# Reshaping a nanobody against an archaeal DUF424 protein

Our target was a DUF424 domain-containing protein from Archaea. The site was mostly strand, with a helical stretch alongside, and it mixed hydrophobic side chains with polar and charged ones.

Here is the target sequence: MYLKIHKKQGEAVVAACDRELLGKTLSEGEMEFEVLEKFYGGDLADISRLPAVICEATIANLIGNKVVEKAVEGGFVEKDKIIEIAGVKHAQVIVI

And here is the starting nanobody: QVQLQESGGGLVQAGGSLRLSCAASGRTFSIFIMGWFRKAPGKEREFVAAIHLFADDTYYADSVKGRFAFSRDNAKNTVYLQMNSLKPEDTAVYYCVASENPLFASRSPSSYDYWGQGTQVTVSS

This is the structural model for those sequences.
């Protein structure tokens, strides 16, 4: 996964995406969404790190079936709160 | 629970300039996109500009590109819209908007979770 941690006014905002998604545009209907390199384009990290990173975050923004399913496994995301865009799962985890 | 407060609207002659400001308050850590829409009488709300607050990527409607410039204060939750070379067609109520979803840099009003009360911009010929 790509993993980037944004620090803003003492908050930790985590952006994580599946490897293959970085820089891609997801299109559904009239909406286009870019998996922005400047937001998600951090370090390549093993997906096993995701639970620990989420625990330390204020909010985690997850795009991709692998990262979202990992977060569901860890109990961070309820399945009914997952959004799909063009067959790709997206979830936000608010930790505070 | 985010509140948006616009300012900087007013009356200006064609060819003139105005700078709009929007200050966000409340739980702003969850805001990823801020932007501007406008509504002229008898028209639907029109996308003007937006910025992704973490990527610093800016998007413009074609009708304003090259004339309007989006900026922000990095130390504050405040965005600005510099409007140059104003035309009578730019006359509208300008709304600040914000989204809690980093995946949408959309021209659709339904993509935005929060809306300000609006500030009137009137461009006279």
């Amino acid at each position: 996964m790509y993993l980037k941690i944004h620090k803003k006014q003492g908050e930790a905002v985590v952006a994580a995406c599946d490897r293959e998604l970085l820089g891609k545009t997801l299109s559904e209907g009239e909406m286009e969404f870019e998996v922005l390199e400047k937001f998600y384009g951090g370090d390549l990290a093993d997906i096993s790190r995701l639970p620990a990173v989420i625990c330390e975050a204020t909010i985690a923004n997850l795009i991709g079936n692998k990262v979202v399913e990992k977060a569901v496994e860890g109990g961070f995301v309820e399945k009914d709160k997952i959004i799909e865009i063009a067959g790709v799962k997206h979830a936000q985890v608010i930790v505070i | 629970q985010v509140q948006l407060q616009e300012s900087g609207g007013g009356l200006v002659q064609a060819g003139g300039s105005l700078r709009l400001s929007c200050a966000a308050s409340g739980r702003t850590f969850s805001i990823f996109i801020m932007g501007w829409f406008r509504k002229a009488p008898g028209k639907e709300r029109e996308f003007v500009a937006a910025i992704h607050l973490f990527a610093d990527d800016t998007y413009y409607a074609d009708s304003v590109k090259g004339r309007f410039a989006f900026s922000r204060d990095n130390a504050k939750n405040t965005v600005y819209l510099q409007m140059n070379s104003l035309k009578p067609e730019d006359t509208a109520v300008y709304y600040c908007v914000a989204s809690e979803n980093p995946l949408f840099a959309s021209r659709s009003p339904s993509s935005y979770d929060y809306w300000g009360q609006g500030t009137q911009v009137t461009v006279s010929s």

Residues are numbered sequentially along each chain, without an antibody numbering scheme. All the structures and binding effects that follow were computed, and none was measured.

At the outset, the binder's CDR1 reached target residues including V13 and I59, CDR2 lay against target L36, K38 and F39, and CDR3 extended toward target M31, F33 and H90. Each design was built from the best one so far, the parent, and compared with it.

## 1. F54Y/E100R/N101F

We began with F54Y in CDR2 and E100R/N101F in CDR3, and predicted binding was stronger. Binder Y54 kept the phenylalanine's contacts with target H6, K8, V13 and F39. R100 kept a backbone hydrogen bond to target Q92, and F101 remained peripheral. Elsewhere, CDR1 gained hydrogen bonds to target Q9, while binder F32 and L103 lost some packing. No single substitution could take the credit, and all three were carried forward.

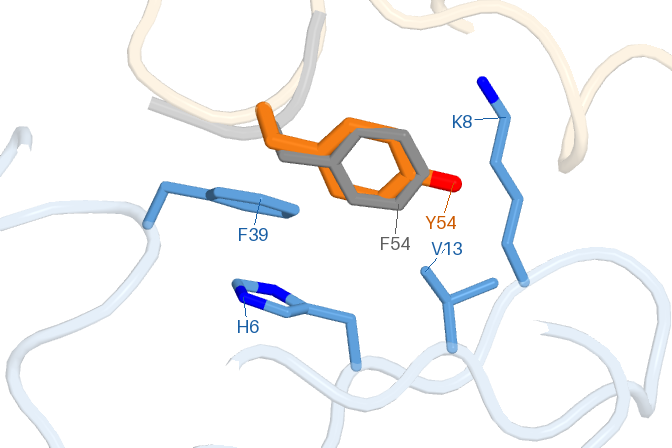
F54Y beside target H6, K8, V13 and F39, with the old side chain gray, the new one orange and target residues blue. In every panel, a dashed line is a polar contact in that particular model; a bond that most other predictions lack is treated as absent in the text.

## 2. S30D/Y54F/P102L

Next came S30D, Y54F and P102L, one in each CDR, and predicted binding was far weaker. The complex could not be modelled reliably. In the parent, binder P102 had nestled among target F33, F39, N61 and H90, whereas S30 only grazed target I59. Since Y54F merely restored the starting residue, the loss of the rigid proline or the new charge seemed the likelier cause.

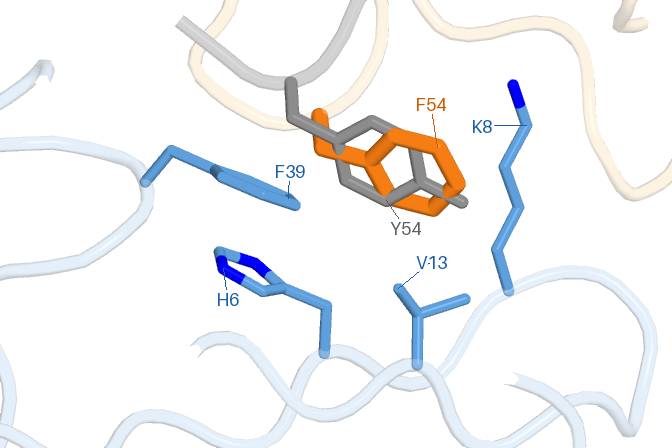
Y54F with target H6, K8, V13 and F39.

## 3. F29K/F32A

With F29K/F32A in CDR1, predicted binding became much weaker. Binder F29 had spread across target K8, Q9, E11, V13, T58 and I59, and F32 had rested against target V13 and F39. The variant had no dependable placement, plausibly because neither a charged lysine nor a small alanine covers a surface as an aromatic ring does.

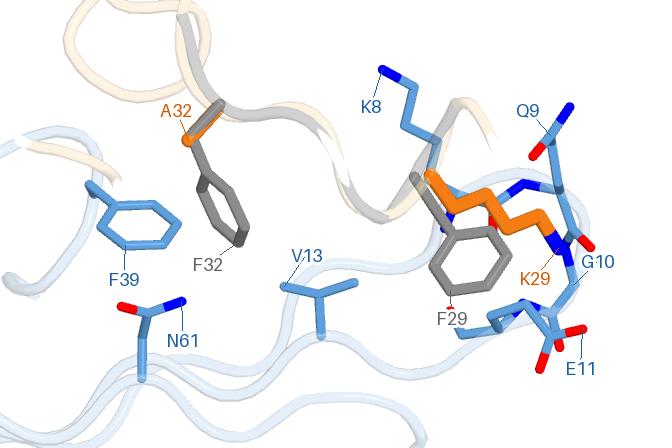
F29K/F32A laid onto the parent's pose, near target K8, Q9, E11, V13, F39 and N61.

## 4. H52Y

The lone CDR2 substitution H52Y made predicted binding far weaker. The binder's histidine had sat against target L36 and F39, and with tyrosine the binding mode became uncertain. Both side chains are aromatic, so the larger ring and its hydroxyl may simply have needed more room than was available.

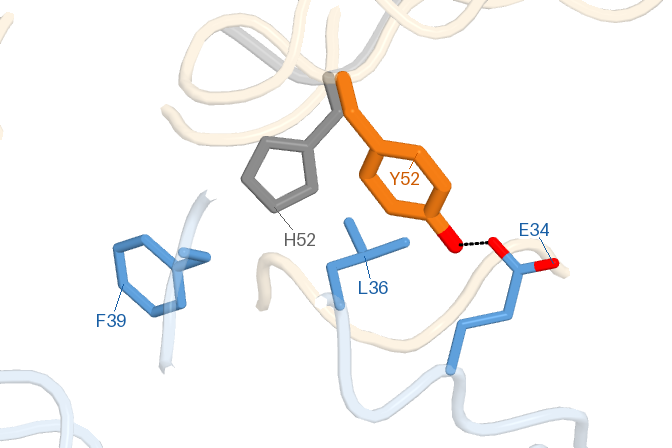
H52Y with target E34, L36 and F39.

## 5. Y54I/F101Y

Predicted binding was weaker for Y54I in CDR2 paired with F101Y in CDR3. Binder I54 still met target H6 and F39 but no longer reached K8 or V13, suggesting that a short, branched side chain spanned this patch less well than a ring. Binder Y101 picked up target I83 and H90. Meanwhile, CDR1 lost backbone hydrogen bonds to target Q9 and gained one to target K8.

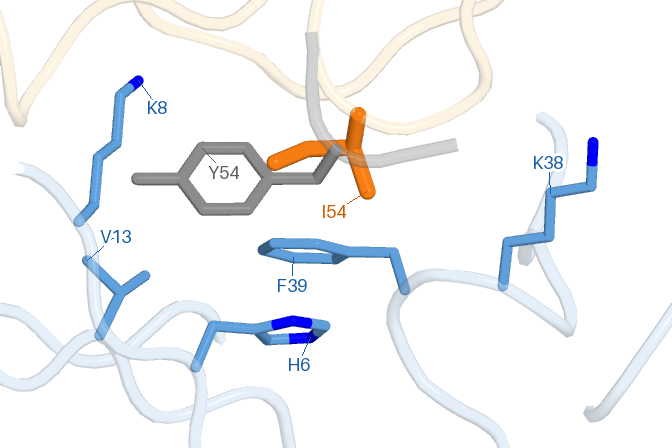
Y54I with target H6, K8, V13, K38 and F39.

## 6. Y54I/R100Y/P102R

When Y54I was combined with R100Y/P102R in CDR3, predicted binding was much weaker. No trustworthy complex emerged, so only the parent's contacts could guide us. The binder had given up its ring at 54, and a long, charged arginine had replaced the compact proline beside target F33 and F39. Either could have hurt, as could changing the residue next to target Q92.

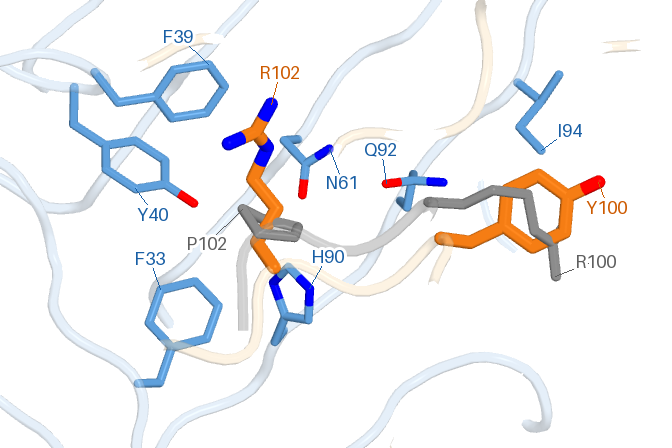
P102R and R100Y with target F33, F39, Y40, N61, H90 and Q92.

## 7. F101N/A105I

The CDR3 pair F101N/A105I gave stronger predicted binding. Neither position did much directly: the restored N101 only brushed target F33, and I105 lost the alanine's faint touch with target E32. Around them, binder F32 regained target I59 and L103 regained target Y40, while hydrogen bonding to target Q9 shifted from binder G26 and T28 to A75. The benefit may have come from how the loops settled. This design became the parent.

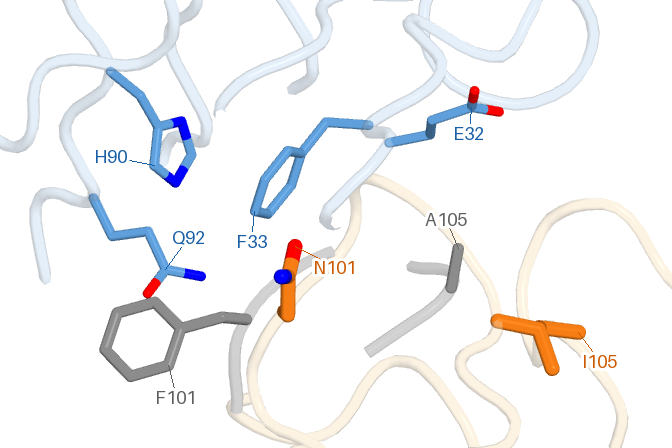
F101N/A105I with target E32, F33, H90 and Q92.

## 8. R100Q/L103F

For R100Q/L103F, also in CDR3, predicted binding was far weaker. Binder Q100 preserved the backbone hydrogen bond to target Q92. F103 still met target Y40, I63 and H90, but lost the leucine's contact with target F33 and its backbone-to-backbone hydrogen bond with target E34. Perhaps the bulkier ring pushed the loop off that strand, although the two substitutions were not separated.

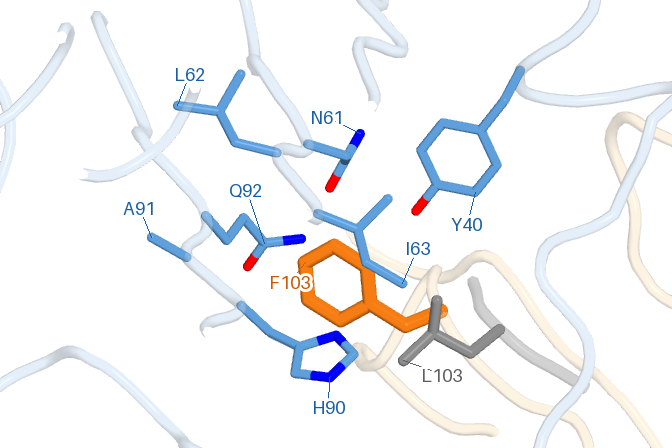
L103F with target Y40, N61, I63, H90 and Q92.

## 9. D57S

Making D57S alone in CDR2 led to stronger predicted binding. The binder's aspartate had formed a salt bridge with target K38, and the serine made no lasting contact, so the contacts did not explain the gain. One possibility is that the charge pair barely repaid the cost of shedding water. The serine stayed in the parent.

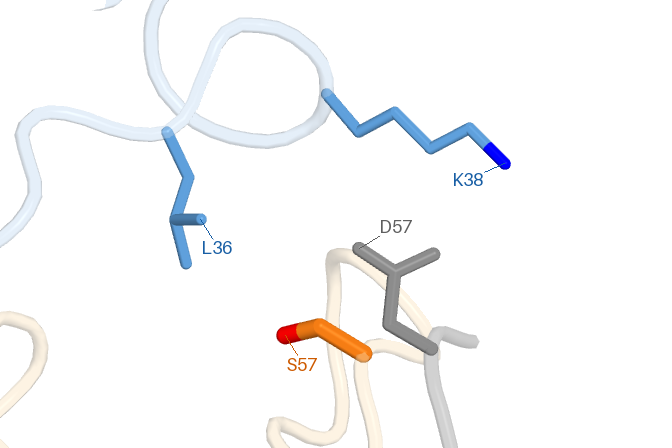
D57S with target L36 and K38.

## 10. S30I

Back in CDR1, S30I left predicted binding weaker. The binder's isoleucine only skimmed target I59, just as serine had, and neighbouring F29 lost its contact with target I96. The extra hydrophobic bulk apparently found nothing to fill.

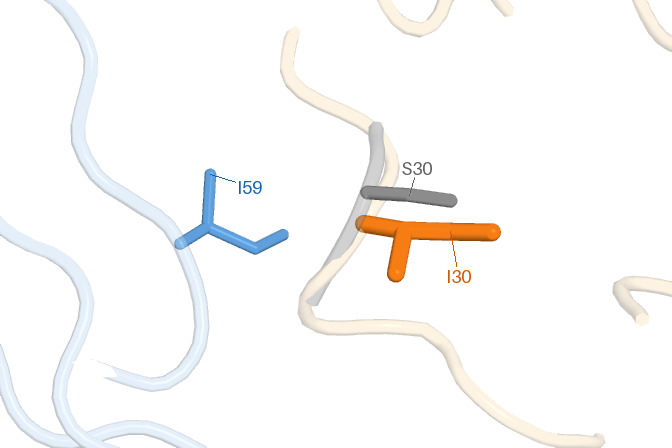
S30I with target I59.

## 11. S106G

Predicted binding was stronger with S106G in CDR3. Neither serine nor glycine had a persistent contact with the target, but binder L103 now also reached target V35. Glycine allows backbone angles that other residues disfavor, which may have helped the loop seat its leucine. This substitution was carried forward too.

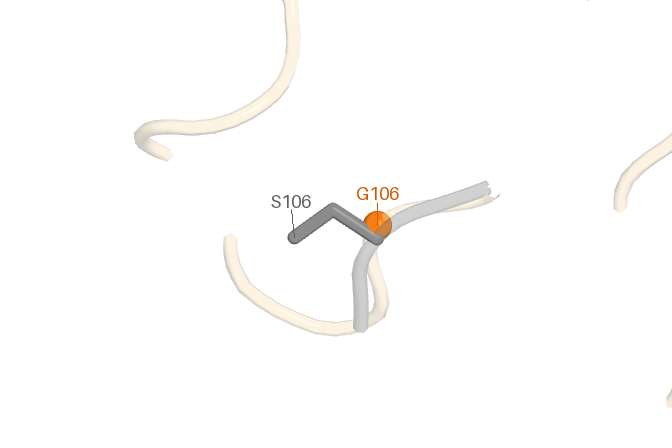
S106G, with no target residue close enough to be drawn.

## 12. P102S/L103G/F104Y

Changing three consecutive CDR3 residues, P102S/L103G/F104Y, made predicted binding much weaker. Binder S102 kept target F39 and formed hydrogen bonds to target N61 and Q92. G103 retained the backbone bond to target E34 but lost the packing against target F33, V35, Y40 and H90, while Y104 lost target M31. The new hydrogen bonds, including some from CDR1 to target Q9, apparently could not replace that hydrophobic contact.

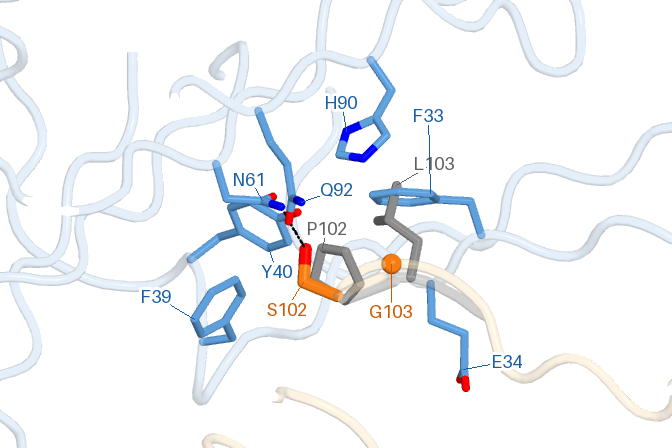
P102S and L103G with target F33, E34, F39, Y40, N61, H90 and Q92.

## 13. R100W/P102A

R100W/P102A in CDR3 yielded far weaker predicted binding. The binder could not be placed with any certainty. Alanine is small and nonpolar, but it lacks the proline ring that had fitted against target F39, N61 and H90 and restrained the backbone. The bulky tryptophan near target Q92 might also have been responsible.

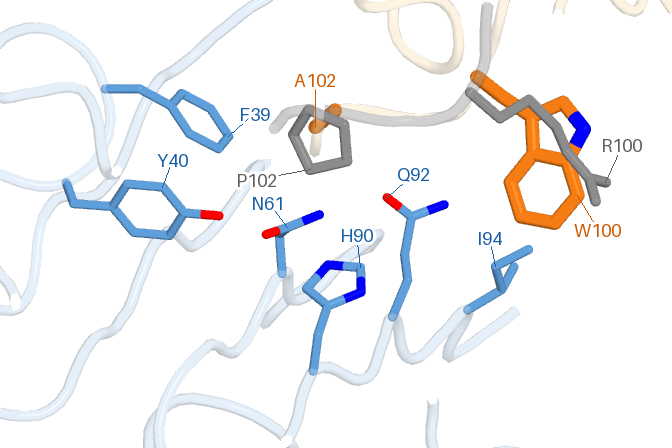
P102A and R100W with target F39, Y40, N61, H90 and Q92.

## 14. F29K/H52I/F104L

With F29K/H52I/F104L, spread over all three CDRs, predicted binding was much weaker. In the parent, binder F29 had met target E11, T58 and I59, H52 had met L36 and F39, and F104 had met M31 and F33. Removing these rings together left no credible model of the complex, and no way to divide the blame.

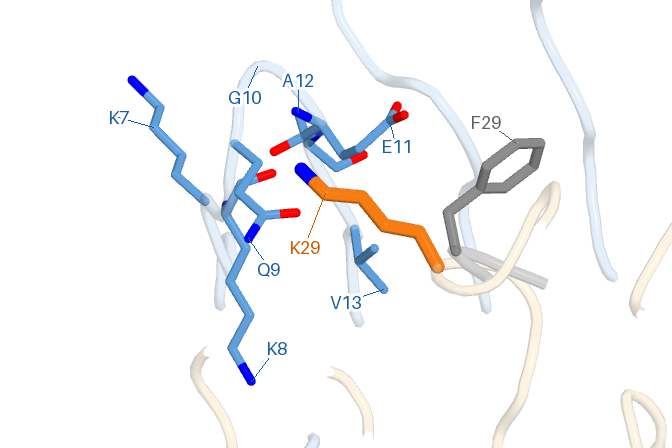
F29K laid onto the parent's pose, near target K8, Q9, E11 and V13.

## 15. P102H/F104Y

The CDR3 substitutions P102H/F104Y produced far weaker predicted binding. Binder H102 lost target F39 and N61 and merely brushed H90 and Q92, while Y104 kept target M31 but lost F33. Between them, the unchanged L103 lost target V35, Y40 and the backbone bond to E34. This suggested that the leucine depended on its neighbours to hold it in place.

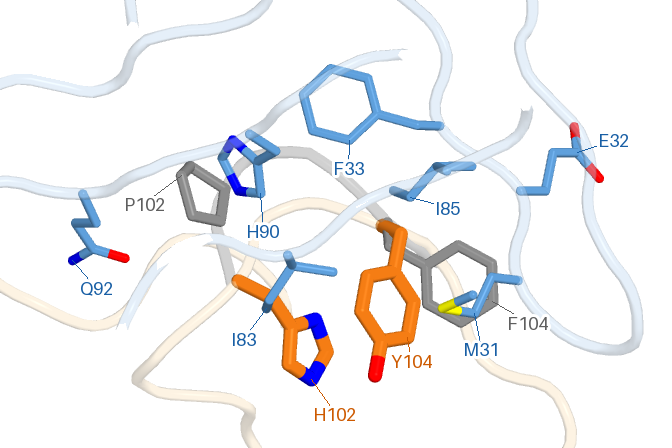
P102H/F104Y with the old binder laid onto the new pose, near target M31, F33, H90 and Q92.

## 16. P102N/L103M/F104T

Predicted binding was much weaker for P102N/L103M/F104T in the same loop. Binder N102 moved to target F33 and hydrogen-bonded to target Y40. M103 left the leucine's site for target M31, losing the bond to E34, and T104 only grazed target E32. The segment seemed to have slid out of its original seat.

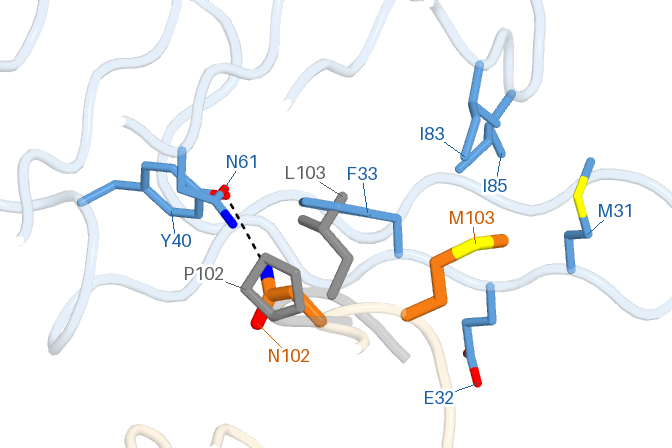
L103M and P102N with target M31, E32, F33, Y40 and N61.

## 17. F104K

On its own, F104K in CDR3 made predicted binding far weaker. The binder's lysine still lay against target M31 and F33, and L103 even gained target I63, so the contacts alone did not account for the drop. A flexible, charged chain was probably a poor replacement for a flat ring against these hydrophobic residues.

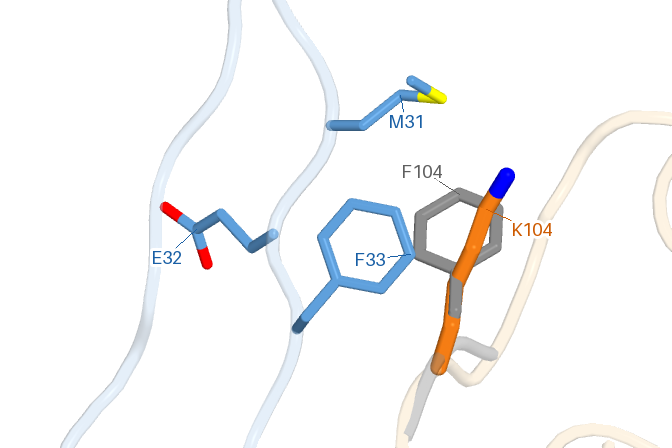
F104K with target M31, E32 and F33.

## 18. R27V/F104W

Pairing R27V in CDR1 with F104W in CDR3 gave much weaker predicted binding. Binder V27 lost the arginine's marginal contact with target I96. W104 lost target M31 and only skimmed E32 and F33. The larger ring may have fitted poorly, though a contribution from R27V could not be excluded.

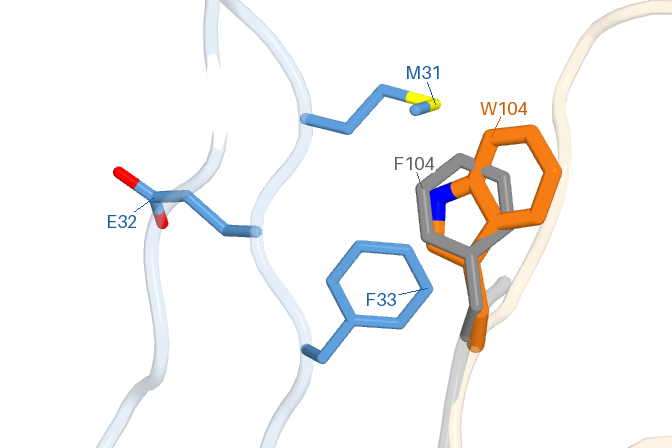
F104W with target M31, E32 and F33.

## 19. F32P

With F32P alone in CDR1, predicted binding was far weaker. Binder F32 had bridged target V13, F39, I59 and N61, and the proline variant found no convincing binding mode. Proline both removes the aromatic surface and constrains the backbone, and either effect could explain the result.

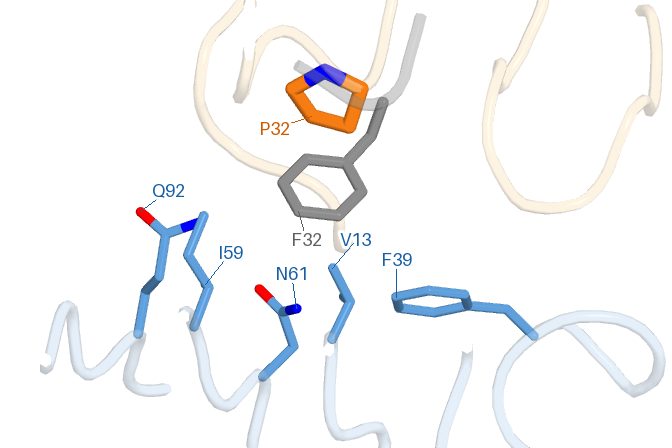
F32P with target V13, F39, I59, N61 and Q92.

## What this target wants from a binder

The best design overall was design 11, carrying F54Y/D57S/E100R/A105I/S106G. Its predicted binding was far stronger than that of the starting nanobody, and its interface was modelled with confidence.

Here is its sequence: QVQLQESGGGLVQAGGSLRLSCAASGRTFSIFIMGWFRKAPGKEREFVAAIHLYADSTYYADSVKGRFAFSRDNAKNTVYLQMNSLKPEDTAVYYCVASRNPLFIGRSPSSYDYWGQGTQVTVSS

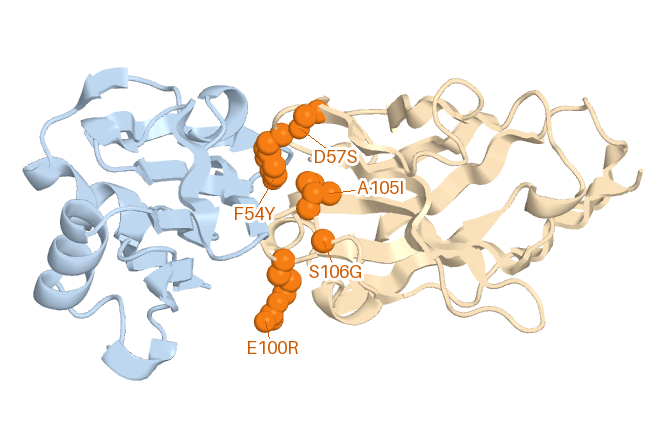
The final complex, with the target pale blue, the binder pale orange and side chains that differ from the start as orange spheres.

The predictions favored a ring-rich surface around target F39, which binder F32, H52, Y54 and P102 all touched. In CDR1, that meant phenylalanine at 32, reaching target V13 and I59, and probably also at 29, against target T58 and I59. In CDR2, it meant the compact histidine at 52 beside target L36 and an aromatic ring at 54 beside target H6 and V13.

In CDR3, they favored a rigid proline at 102, a leucine at 103 among target F33, V35, Y40 and H90 with its backbone bonded to E34, and a phenylalanine at 104 against target M31 and F33. Positions 102 and 103 were only changed alongside others, so their individual roles remained inferences. Useful changes came at the margins, including a small neutral serine at 57 and a flexible glycine at 106.

The predictions argued against proline at 32, tyrosine at 52, lysine at 104 and hydrophobic bulk at 30. More broadly, they favored preserving the close fit of the central side chains over trading it for extra hydrogen bonds, and they did not require the salt bridge to target K38.